# Sequence variants of a minibinder against Fluffing protein

The target is Fluffing protein from Enterobacteriaceae.

Target sequence: MGSDAKNLMSDGNVQIVKTGEVIGATQLTEGELIVEAGARAENTVVTGAGWLKVATGGIAKCTQYGNNGTLSVSDGAIATDIVQSEGGAISLSTLATVNGRHPEGEFSVDQGYACGLLLENGGNLRVLEGHRAEKNYSRSRGWPVGQWDNLSGRGR

Starting binder sequence: MKKATAEFYDVKTDKRKVLTVPRFPSDEDSDGVNISLLANRYREELEDAGIDVDDVYIDIEYED

The predicted pose of the binder on its target:
Amino acid sequence: MGSDAKNLMSDGNVQIVKTGEVIGATQLTEGELIVEAGARAENTVVTGAGWLKVATGGIAKCTQYGNNGTLSVSDGAIATDIVQSEGGAISLSTLATVNGRHPEGEFSVDQGYACGLLLENGGNLRVLEGHRAEKNYSRSRGWPVGQWDNLSGRGR
Amino acid sequence: MKKATAEFYDVKTDKRKVLTVPRFPSDEDSDGVNISLLANRYREELEDAGIDVDDVYIDIEYED
């Protein structure tokens, strides 16, 4: 096993993982990694201006996202064993399938039921008609311009 | 099209507020309720109920 920098994406480029391909050990600090239908990304670390996009039919496994890194999981996409750290943003609807953990606990979205998500730093959940969401936490405090205390009325 | 019920819970103050969110009128209905935006849309009502909308639990359930 080499260093963690097997596939370093730090220059704002777009890389597409196509059907039948598997990419591993990507360090994504600036740019977009797109996982298409029938493709898989494993052990991706998303920080900074990095953006992992899992399209319908794509699979991500063991993604870590934090420090402004963004993970988007499309309807019909799968992201398993994912780890959100401080500042990580996840975007999905209740048609995605995910499981993972963040600093406050475990979370999942499965079969129209979203539970335990931490939505911070622009992360979002869309709860489609007939679906359910429980115990999902919305945090807008500490948003990247957090020195602007009076924008949210936070009493600081 | 069905209405959604949203329950907001502030664990620090143990206060709760339940709101009924209007039906979505889209003919292509693909968006659902975006819970990250919901608290901000109802900020005044939630703050009047003593809920810190910047740190809140949100439950969503659709009704008949």
């Amino acid at each position: 096993m080499g260093s963690d920098a097997k596939n370093l994406m730090s220059d704002g480029n777009v890389q597409i993982v196509k059907t039948g391909e598997v990419i591993g050990a990507t360090q994504l600090t600036e740019g977009e990694l797109i996982v298409e239908a029938g493709a898989r990304a494993e052990n991706t670390v998303v920080t900074g201006a990095g953006w992992l996009k899992v399209a319908t039919g794509g699979i991500a496994k063991c993604t870590q996202y934090g420090n402004n890194g963004t993970l988007s999981v499309s309807d019909g996409a799968i992201a398993t064993d994912i780890v959100q750290s401080e500042g990580g943003a996840i975007s999905l609807s209740t048609l995605a399938t995910v499981n993972g953990r963040h600093p406050e606990g475990e979370f999942s979205v499965d079969q129209g039921y979203a539970c335990g998500l931490l939505l911070e730093n622009g992360g979002n959940l869309r709860v489609l008609e007939g679906h359910r969401a429980e115990k999902n936490y919305s945090r807008s405090r500490g948003w990247p311009v957090g020195q602007w205390d009076n924008l949210s009325g936070r009493g600081r | 099209m069905k209405k959604a019920t949203a329950e907001f819970y502030d664990v620090k103050t143990d206060k709760r507020k339940v709101l009924t969110v209007p039906r979505f009128p889209s003919d292509e209905d693909s968006d659902g309720v975006n819970i990250s935006l919901l608290a901000n849309r109802y900020r005044e009502e939630l703050e009047d109920a003593g809920i810190d909308v910047d740190d809140v639990y949100i439950d969503i359930e659709y009704e008949d």

All structures and outcomes are computed rather than measured, with effects on binding inferred from how the modelled interfaces score.

## Strand 3 and helix 1

What happens when binder aspartate 59, in strand 3, is changed to valine?

The variant ranks worse than the starting design, which remains the parent sequence. Asp59 lies against target Glu134 and hydrogen bonds to the backbone of target Lys135. Valine keeps the Glu134 contact, but its side chain cannot make the hydrogen bond, which may contribute to the loss.

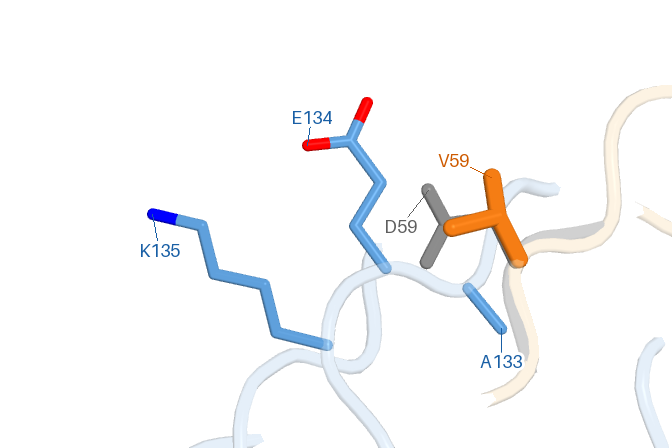
Aspartate 59 to valine near target Ala133, Glu134 and Lys135, with the old side chain gray, the new one orange and target residues blue. Throughout, dashed lines are the polar contacts of just the one model drawn; a bond that most other predictions lack is treated as absent in the text.

How does the binder fare with serine 36 to glutamine in helix 1, together with tyrosine 57 to aspartate in strand 3?

The result is a large predicted loss. In the parent sequence, Ser36 hydrogen bonds to the backbone of target Gly123 and touches Asn124, while Tyr57 rests against target Lys135 and Tyr137. The variant cannot be placed reliably on the target. A longer side chain at 36 or the missing aromatic surface at 57 could be responsible.

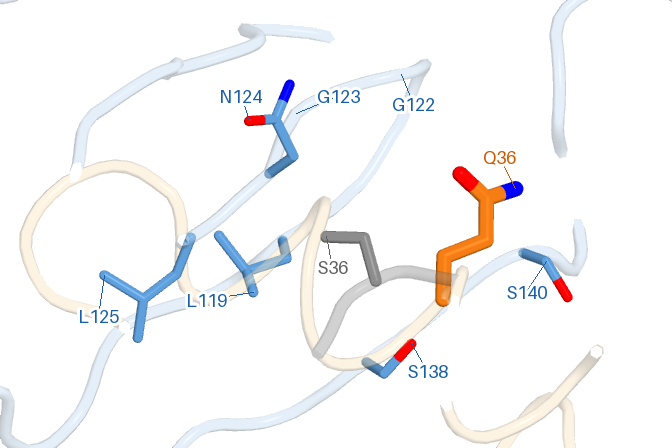
Serine 36 to glutamine, overlaid on the parent pose near target Gly123, Asn124 and Leu125.

What follows from pairing isoleucine 35 to lysine in helix 1 with tyrosine 62 to arginine in strand 3?

This variant scores far below the parent sequence. Ile35 normally sits against target Leu119 and Leu125, and Tyr62 covers target Val127 through Gly130 while hydrogen bonding to the Val127 backbone. Both mutations put a flexible, charged side chain where a largely nonpolar one fitted. No dependable complex emerges, and the two effects cannot be separated.

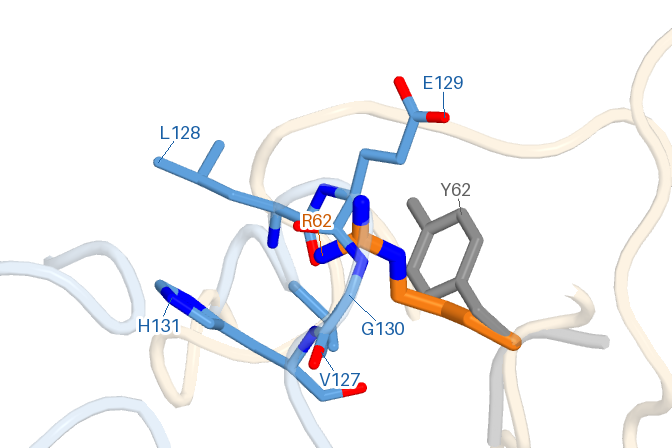
Tyrosine 62 to arginine, overlaid on the parent pose beside target Val127 through His131.

## The loop entering helix 1

How does valine 33 to leucine in the loop, combined with isoleucine 35 to tyrosine, compare with the parent sequence?

It ranks far worse, and its position on the target is uncertain. In the parent sequence, binder Val33 and Ile35 pair their backbones with target Val127 and Leu125, respectively. Larger side chains might disturb this close approach, although neither mutation is tested alone.

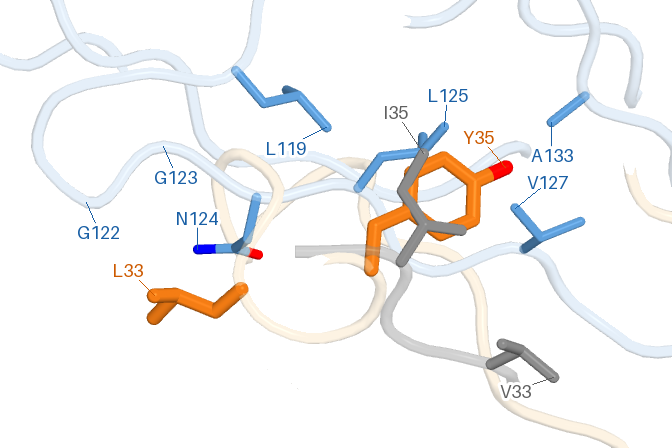
Valine 33 to leucine and isoleucine 35 to tyrosine, overlaid on the parent pose near target Leu119, Leu125 and Val127.

What is the effect of asparagine 34 to glycine in the same loop?

A large loss is predicted, with no convincing docked arrangement. Asn34 leans against target Arg126, and glycine has no side chain to do so. Glycine also adds flexibility, which could loosen the backbone pairing made by the binder residues on either side.

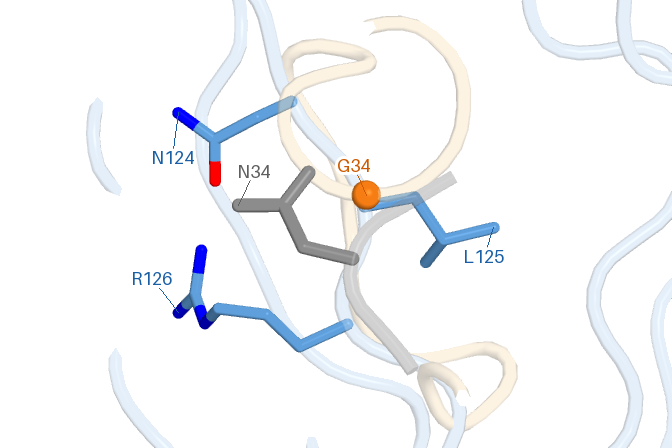
Asparagine 34 to glycine, overlaid on the parent pose near target Asn124, Leu125 and Arg126.

## The start of strand 3

Where does aspartate 55 to asparagine rank?

It ranks better and becomes the parent sequence. Asp55 lies against target Tyr137, hydrogen bonds to it, and forms salt bridges with target Arg139 and Arg141. The neutral amide keeps only the hydrogen bond, and binder Asp52 also loses its salt bridge to Arg141. These contacts do not explain the gain, but they suggest that the charge pairs are dispensable.

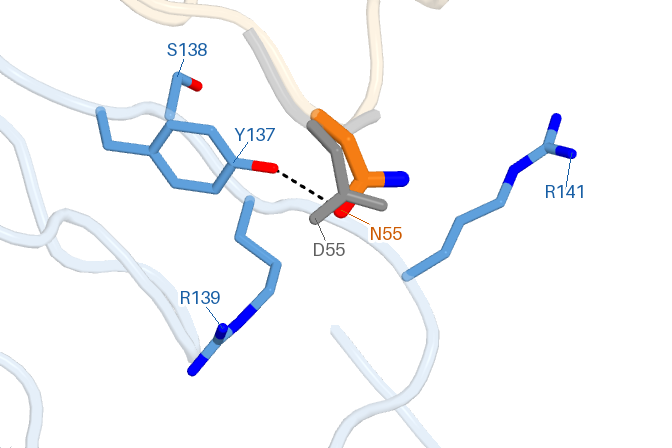
Aspartate 55 to asparagine near target Tyr137, Arg139 and Arg141.

## Helix 1 and the preceding loop

With Asn55 in place, what does isoleucine 35 to serine do?

The variant is expected to be a weaker binder. Serine retains the backbone hydrogen bond and contact with target Leu125 but no longer reaches Leu119. Binder Ile60 also loses its packing against target Ala133. A small polar side chain probably covers the target's leucines less well than isoleucine does.

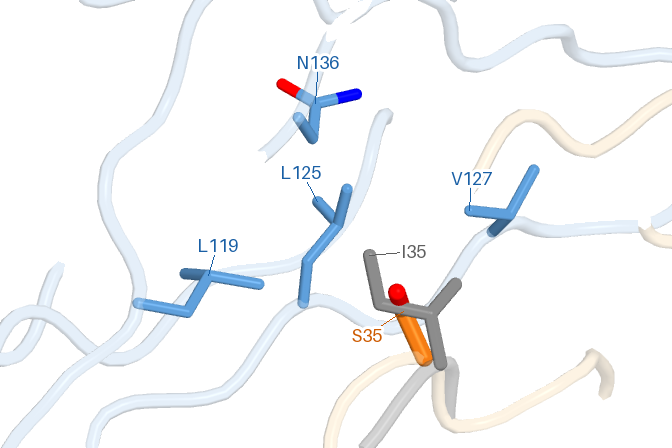
Isoleucine 35 to serine near target Leu119, Leu125 and Val127.

Does aspartate 29 to glutamate, earlier in the loop, alter the ranking?

The ranking is about the same, and Asp29 stays. Aspartate forms a salt bridge with target Arg126, whereas the longer glutamate makes no lasting target contact. That bridge apparently contributes little, as is common for charge pairs exposed to water.

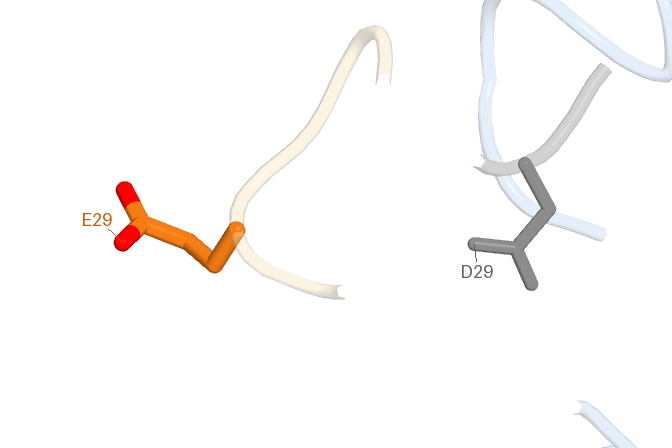
Aspartate 29 to glutamate, with the parent binder overlaid on the new pose and no target residue close enough to draw.

What about asparagine 40 to aspartate in helix 1?

It scores about level with the parent sequence and is not kept. Neither side chain engages the target consistently, so the added charge has no evident partner.

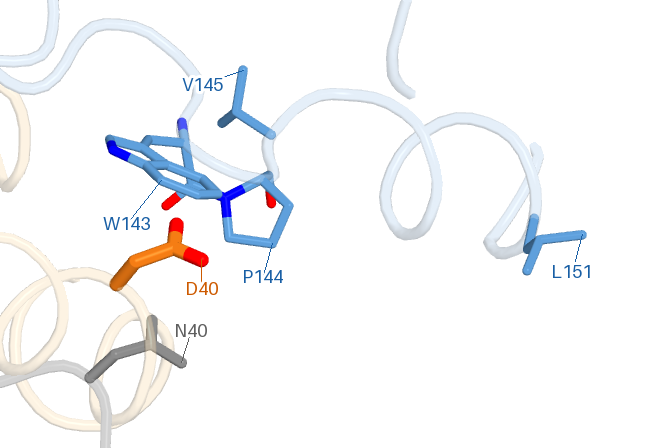
Asparagine 40 to aspartate, shown with target Trp143, Pro144, Val145 and Leu151.

## The amino terminus and strand 3

What results from lysine 2 to methionine near the amino terminus, together with aspartate 59 to methionine?

No clear change is predicted, and neither mutation is retained. Met2 keeps the contact with target Glu129 and adds Gly130. Met59 still touches target Glu134 but lacks the hydrogen bond to Lys135. Elsewhere, binder Asn34 and Tyr62 lose packing against target Arg126 and Val127, respectively. Valine at 59 gives up the same hydrogen bond and ranks worse, so either that bond is not the whole explanation or the methionines compensate.

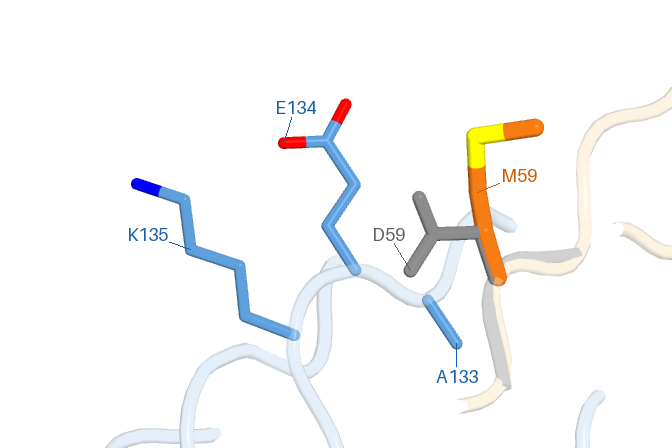
Aspartate 59 to methionine near target Ala133, Glu134 and Lys135.

## Around the first turn of helix 1

How does the binder respond to serine 36 to proline plus alanine 39 to isoleucine?

The pair brings a predicted gain, and both mutations enter the parent sequence. By this stage Ser36 only grazes target Leu119, Gly123 and Ser138, whereas Pro36 settles against target Asn124 and Trp148. Ile39 brushes target Ser138, where alanine had no persistent contact. Proline often suits the start of a helix and may stiffen this one, but its share of the gain is unknown.

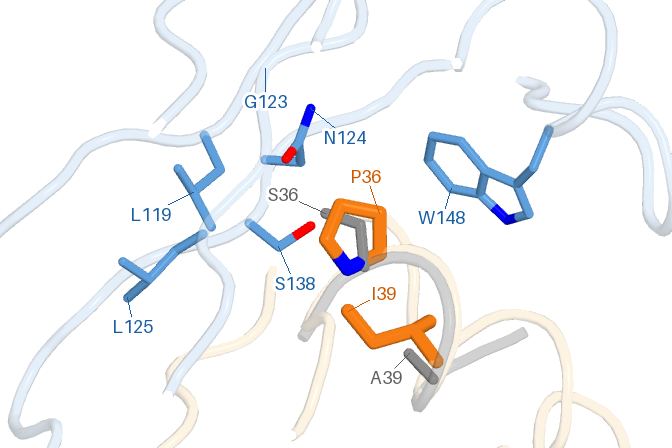
Serine 36 to proline and alanine 39 to isoleucine near target Asn124, Ser138 and Trp148.

What comes of asparagine 34 to methionine alongside isoleucine 35 to glutamine?

The variant is expected to be a much weaker binder, and no trustworthy placement is found. The mutations alter both the residue against target Arg126 and the one against target Leu119 and Leu125. A polar amide plausibly suits those leucines poorly, in line with serine at 35, though Met34 may also contribute.

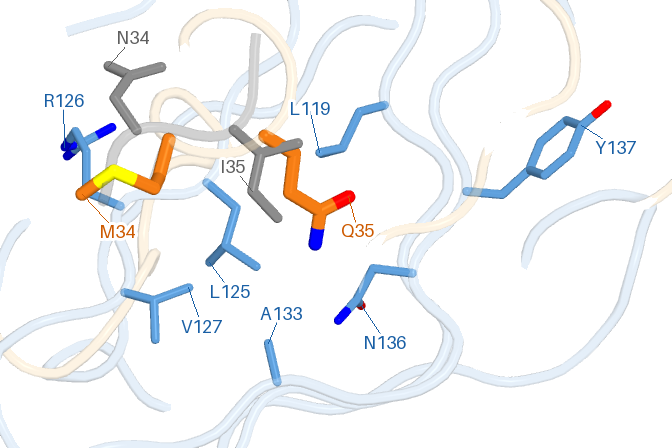
Asparagine 34 to methionine and isoleucine 35 to glutamine, overlaid on the parent pose near target Leu119, Leu125 and Arg126.

## Strand 1 and the outer loops

How do threonine 5 to isoleucine in strand 1 and valine 11 to isoleucine in a loop fare together?

They score above the parent sequence and are carried forward. Neither position has a sustained target contact before or after, although binder Arg23 gains a salt bridge with target Glu129. An indirect effect on the binder's fold is possible, but the contacts leave the cause unsettled.

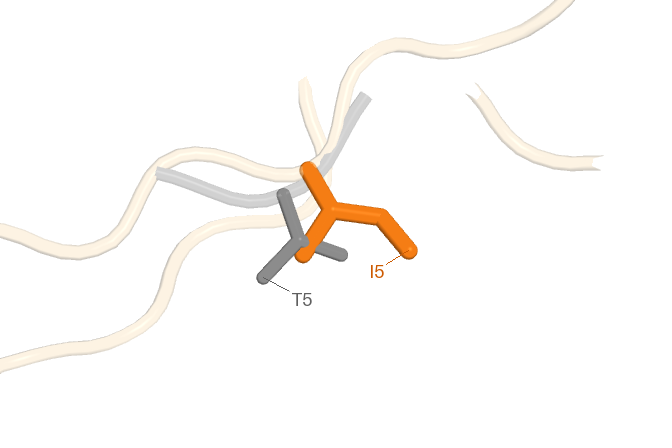
Threonine 5 to isoleucine, with no target residue close enough to draw.

What does a charge reversal in the loop, aspartate 31 to arginine, do?

It leaves the ranking essentially unchanged, so Asp31 remains. Aspartate rests against target Leu128. Arginine instead forms a salt bridge with target Asp75 and a backbone hydrogen bond with target Glu129, an exchange that appears to offer no net benefit.

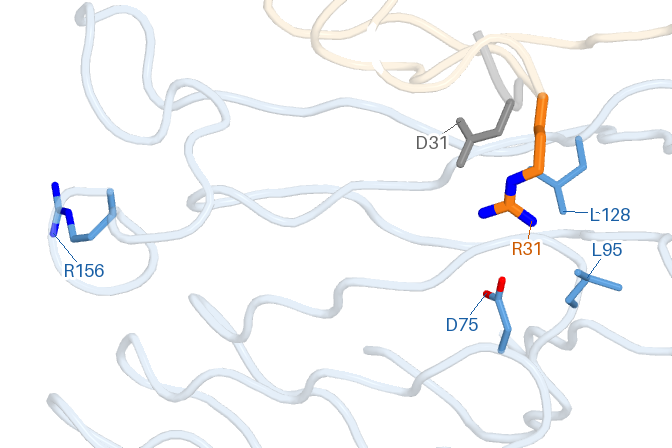
Aspartate 31 to arginine, shown with target Asp75, Leu95, Leu128 and Arg156.

## Along strand 3

Where does isoleucine 60 to methionine, paired with glutamate 61 to aspartate, place the binder?

It scores below the parent sequence. Ile60 fits against target Val127 and Ala133. Methionine keeps the Val127 contact and the backbone hydrogen bond to Ala133, but loses the packing against that alanine. Asp61 makes fuller contact with target Arg132 than Glu61 did. Poorer nonpolar fit at 60 is a reasonable guess, though the mutations are not separated.

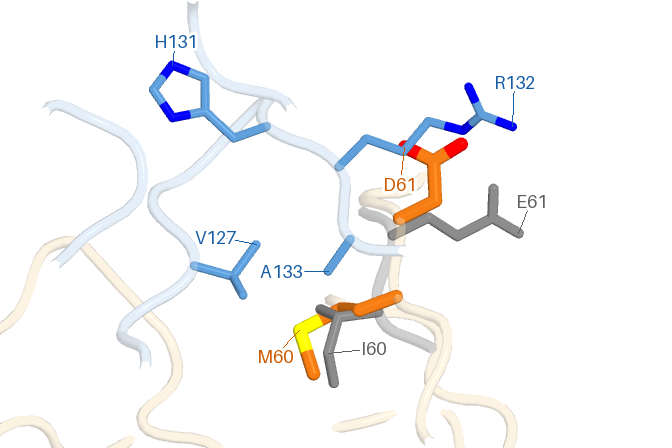
Isoleucine 60 to methionine and glutamate 61 to aspartate near target Val127, Arg132 and Ala133.

What happens with asparagine 55 to aspartate, which restores the starting residue?

The variant ranks about the same, and Asn55 is kept. Both residues hydrogen bond to target Tyr137, and aspartate also lies against it, but the earlier salt bridges do not return. The advantage of asparagine therefore seems to depend on the surrounding sequence.

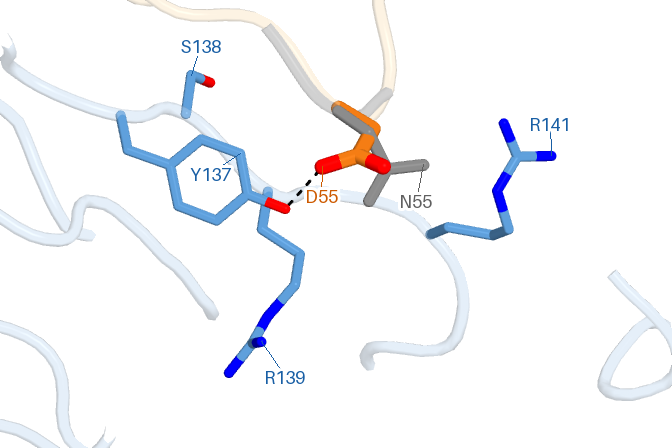
Asparagine 55 to aspartate near target Tyr137, Arg139 and Arg141.

## The loops before helix 1 and strand 3

How does valine 33 to aspartate affect the prediction?

It produces a large predicted loss. The backbone hydrogen bond to target Val127 survives, but binder Lys2 loses its hydrogen bond to target Glu129, binder Arg23 loses its salt bridge to the same residue, and binder Ile60 loses packing against target Ala133. A carboxylate near nonpolar Val127 and acidic Glu129 may unsettle this whole region.

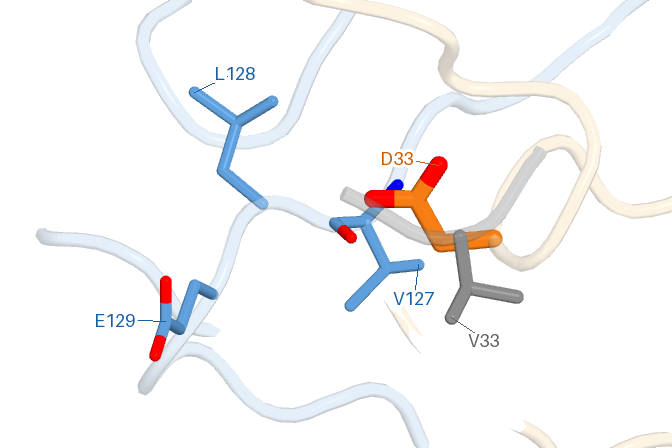
Valine 33 to aspartate near target Val127, Leu128 and Glu129.

What is the outcome of valine 53 to serine, in the loop before strand 3?

The variant scores about even with the parent sequence and is not adopted. Val53 only skims target Ser140, and serine makes no regular contact, so there seems to be little at the interface to lose.

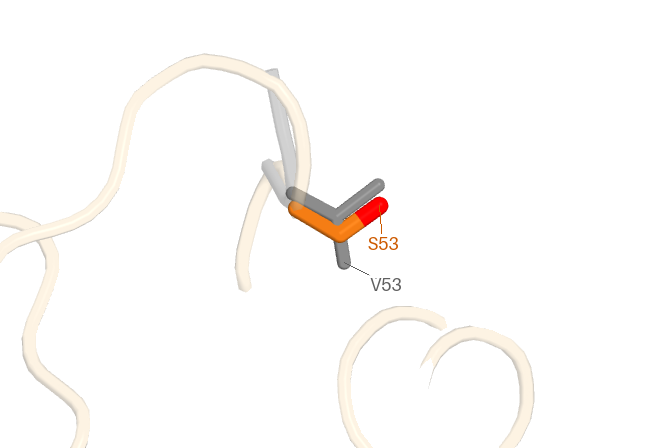
Valine 53 to serine, with no target residue close enough to draw.

## The whole interface

The best design carries threonine 5 to isoleucine, valine 11 to isoleucine, serine 36 to proline, alanine 39 to isoleucine and aspartate 55 to asparagine. It ranks far better than the start, and its interface is predicted with confidence.

Final sequence: MKKAIAEFYDIKTDKRKVLTVPRFPSDEDSDGVNIPLLINRYREELEDAGIDVDNVYIDIEYED

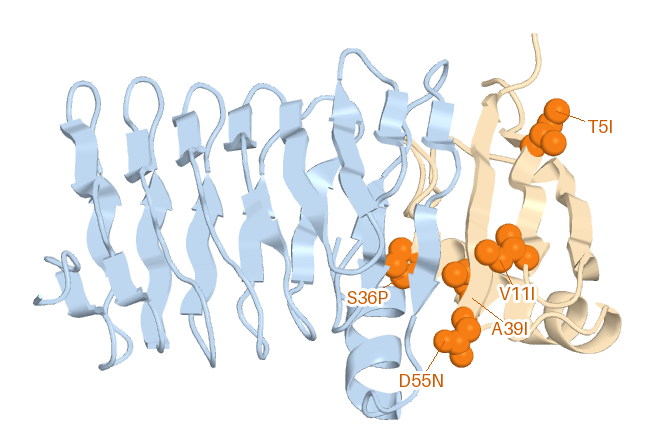
The final complex, with the target pale blue, the binder pale orange and side chains that differ from the start shown as orange spheres.

The predictions favor a binder that pairs its backbone with two stretches of the target. Binder Asp54, Val56, Ile58 and Ile60 bond to target Ser140, Ser138, Asn136 and Ala133, while binder Val33 and Ile35 bond to target Val127 and Leu125.

Single mutations give the clearest preferences: nonpolar valine over aspartate at 33, asparagine over glycine at 34, isoleucine over serine against the target's leucines at 35, and aspartate over valine at 59. At 55, either asparagine or aspartate supplies the hydrogen bond to target Tyr137. Paired mutations give less certain support for tyrosines at 57 and 62, isoleucine at 60, Pro36 with Ile39, and Ile5 with Ile11.

Individual salt bridges at the edges are a poor guide to rank. Above all, the predictions favor preserving binder positions 33 to 35, avoiding negative charge at 33, glycine at 34 and polar side chains at 35.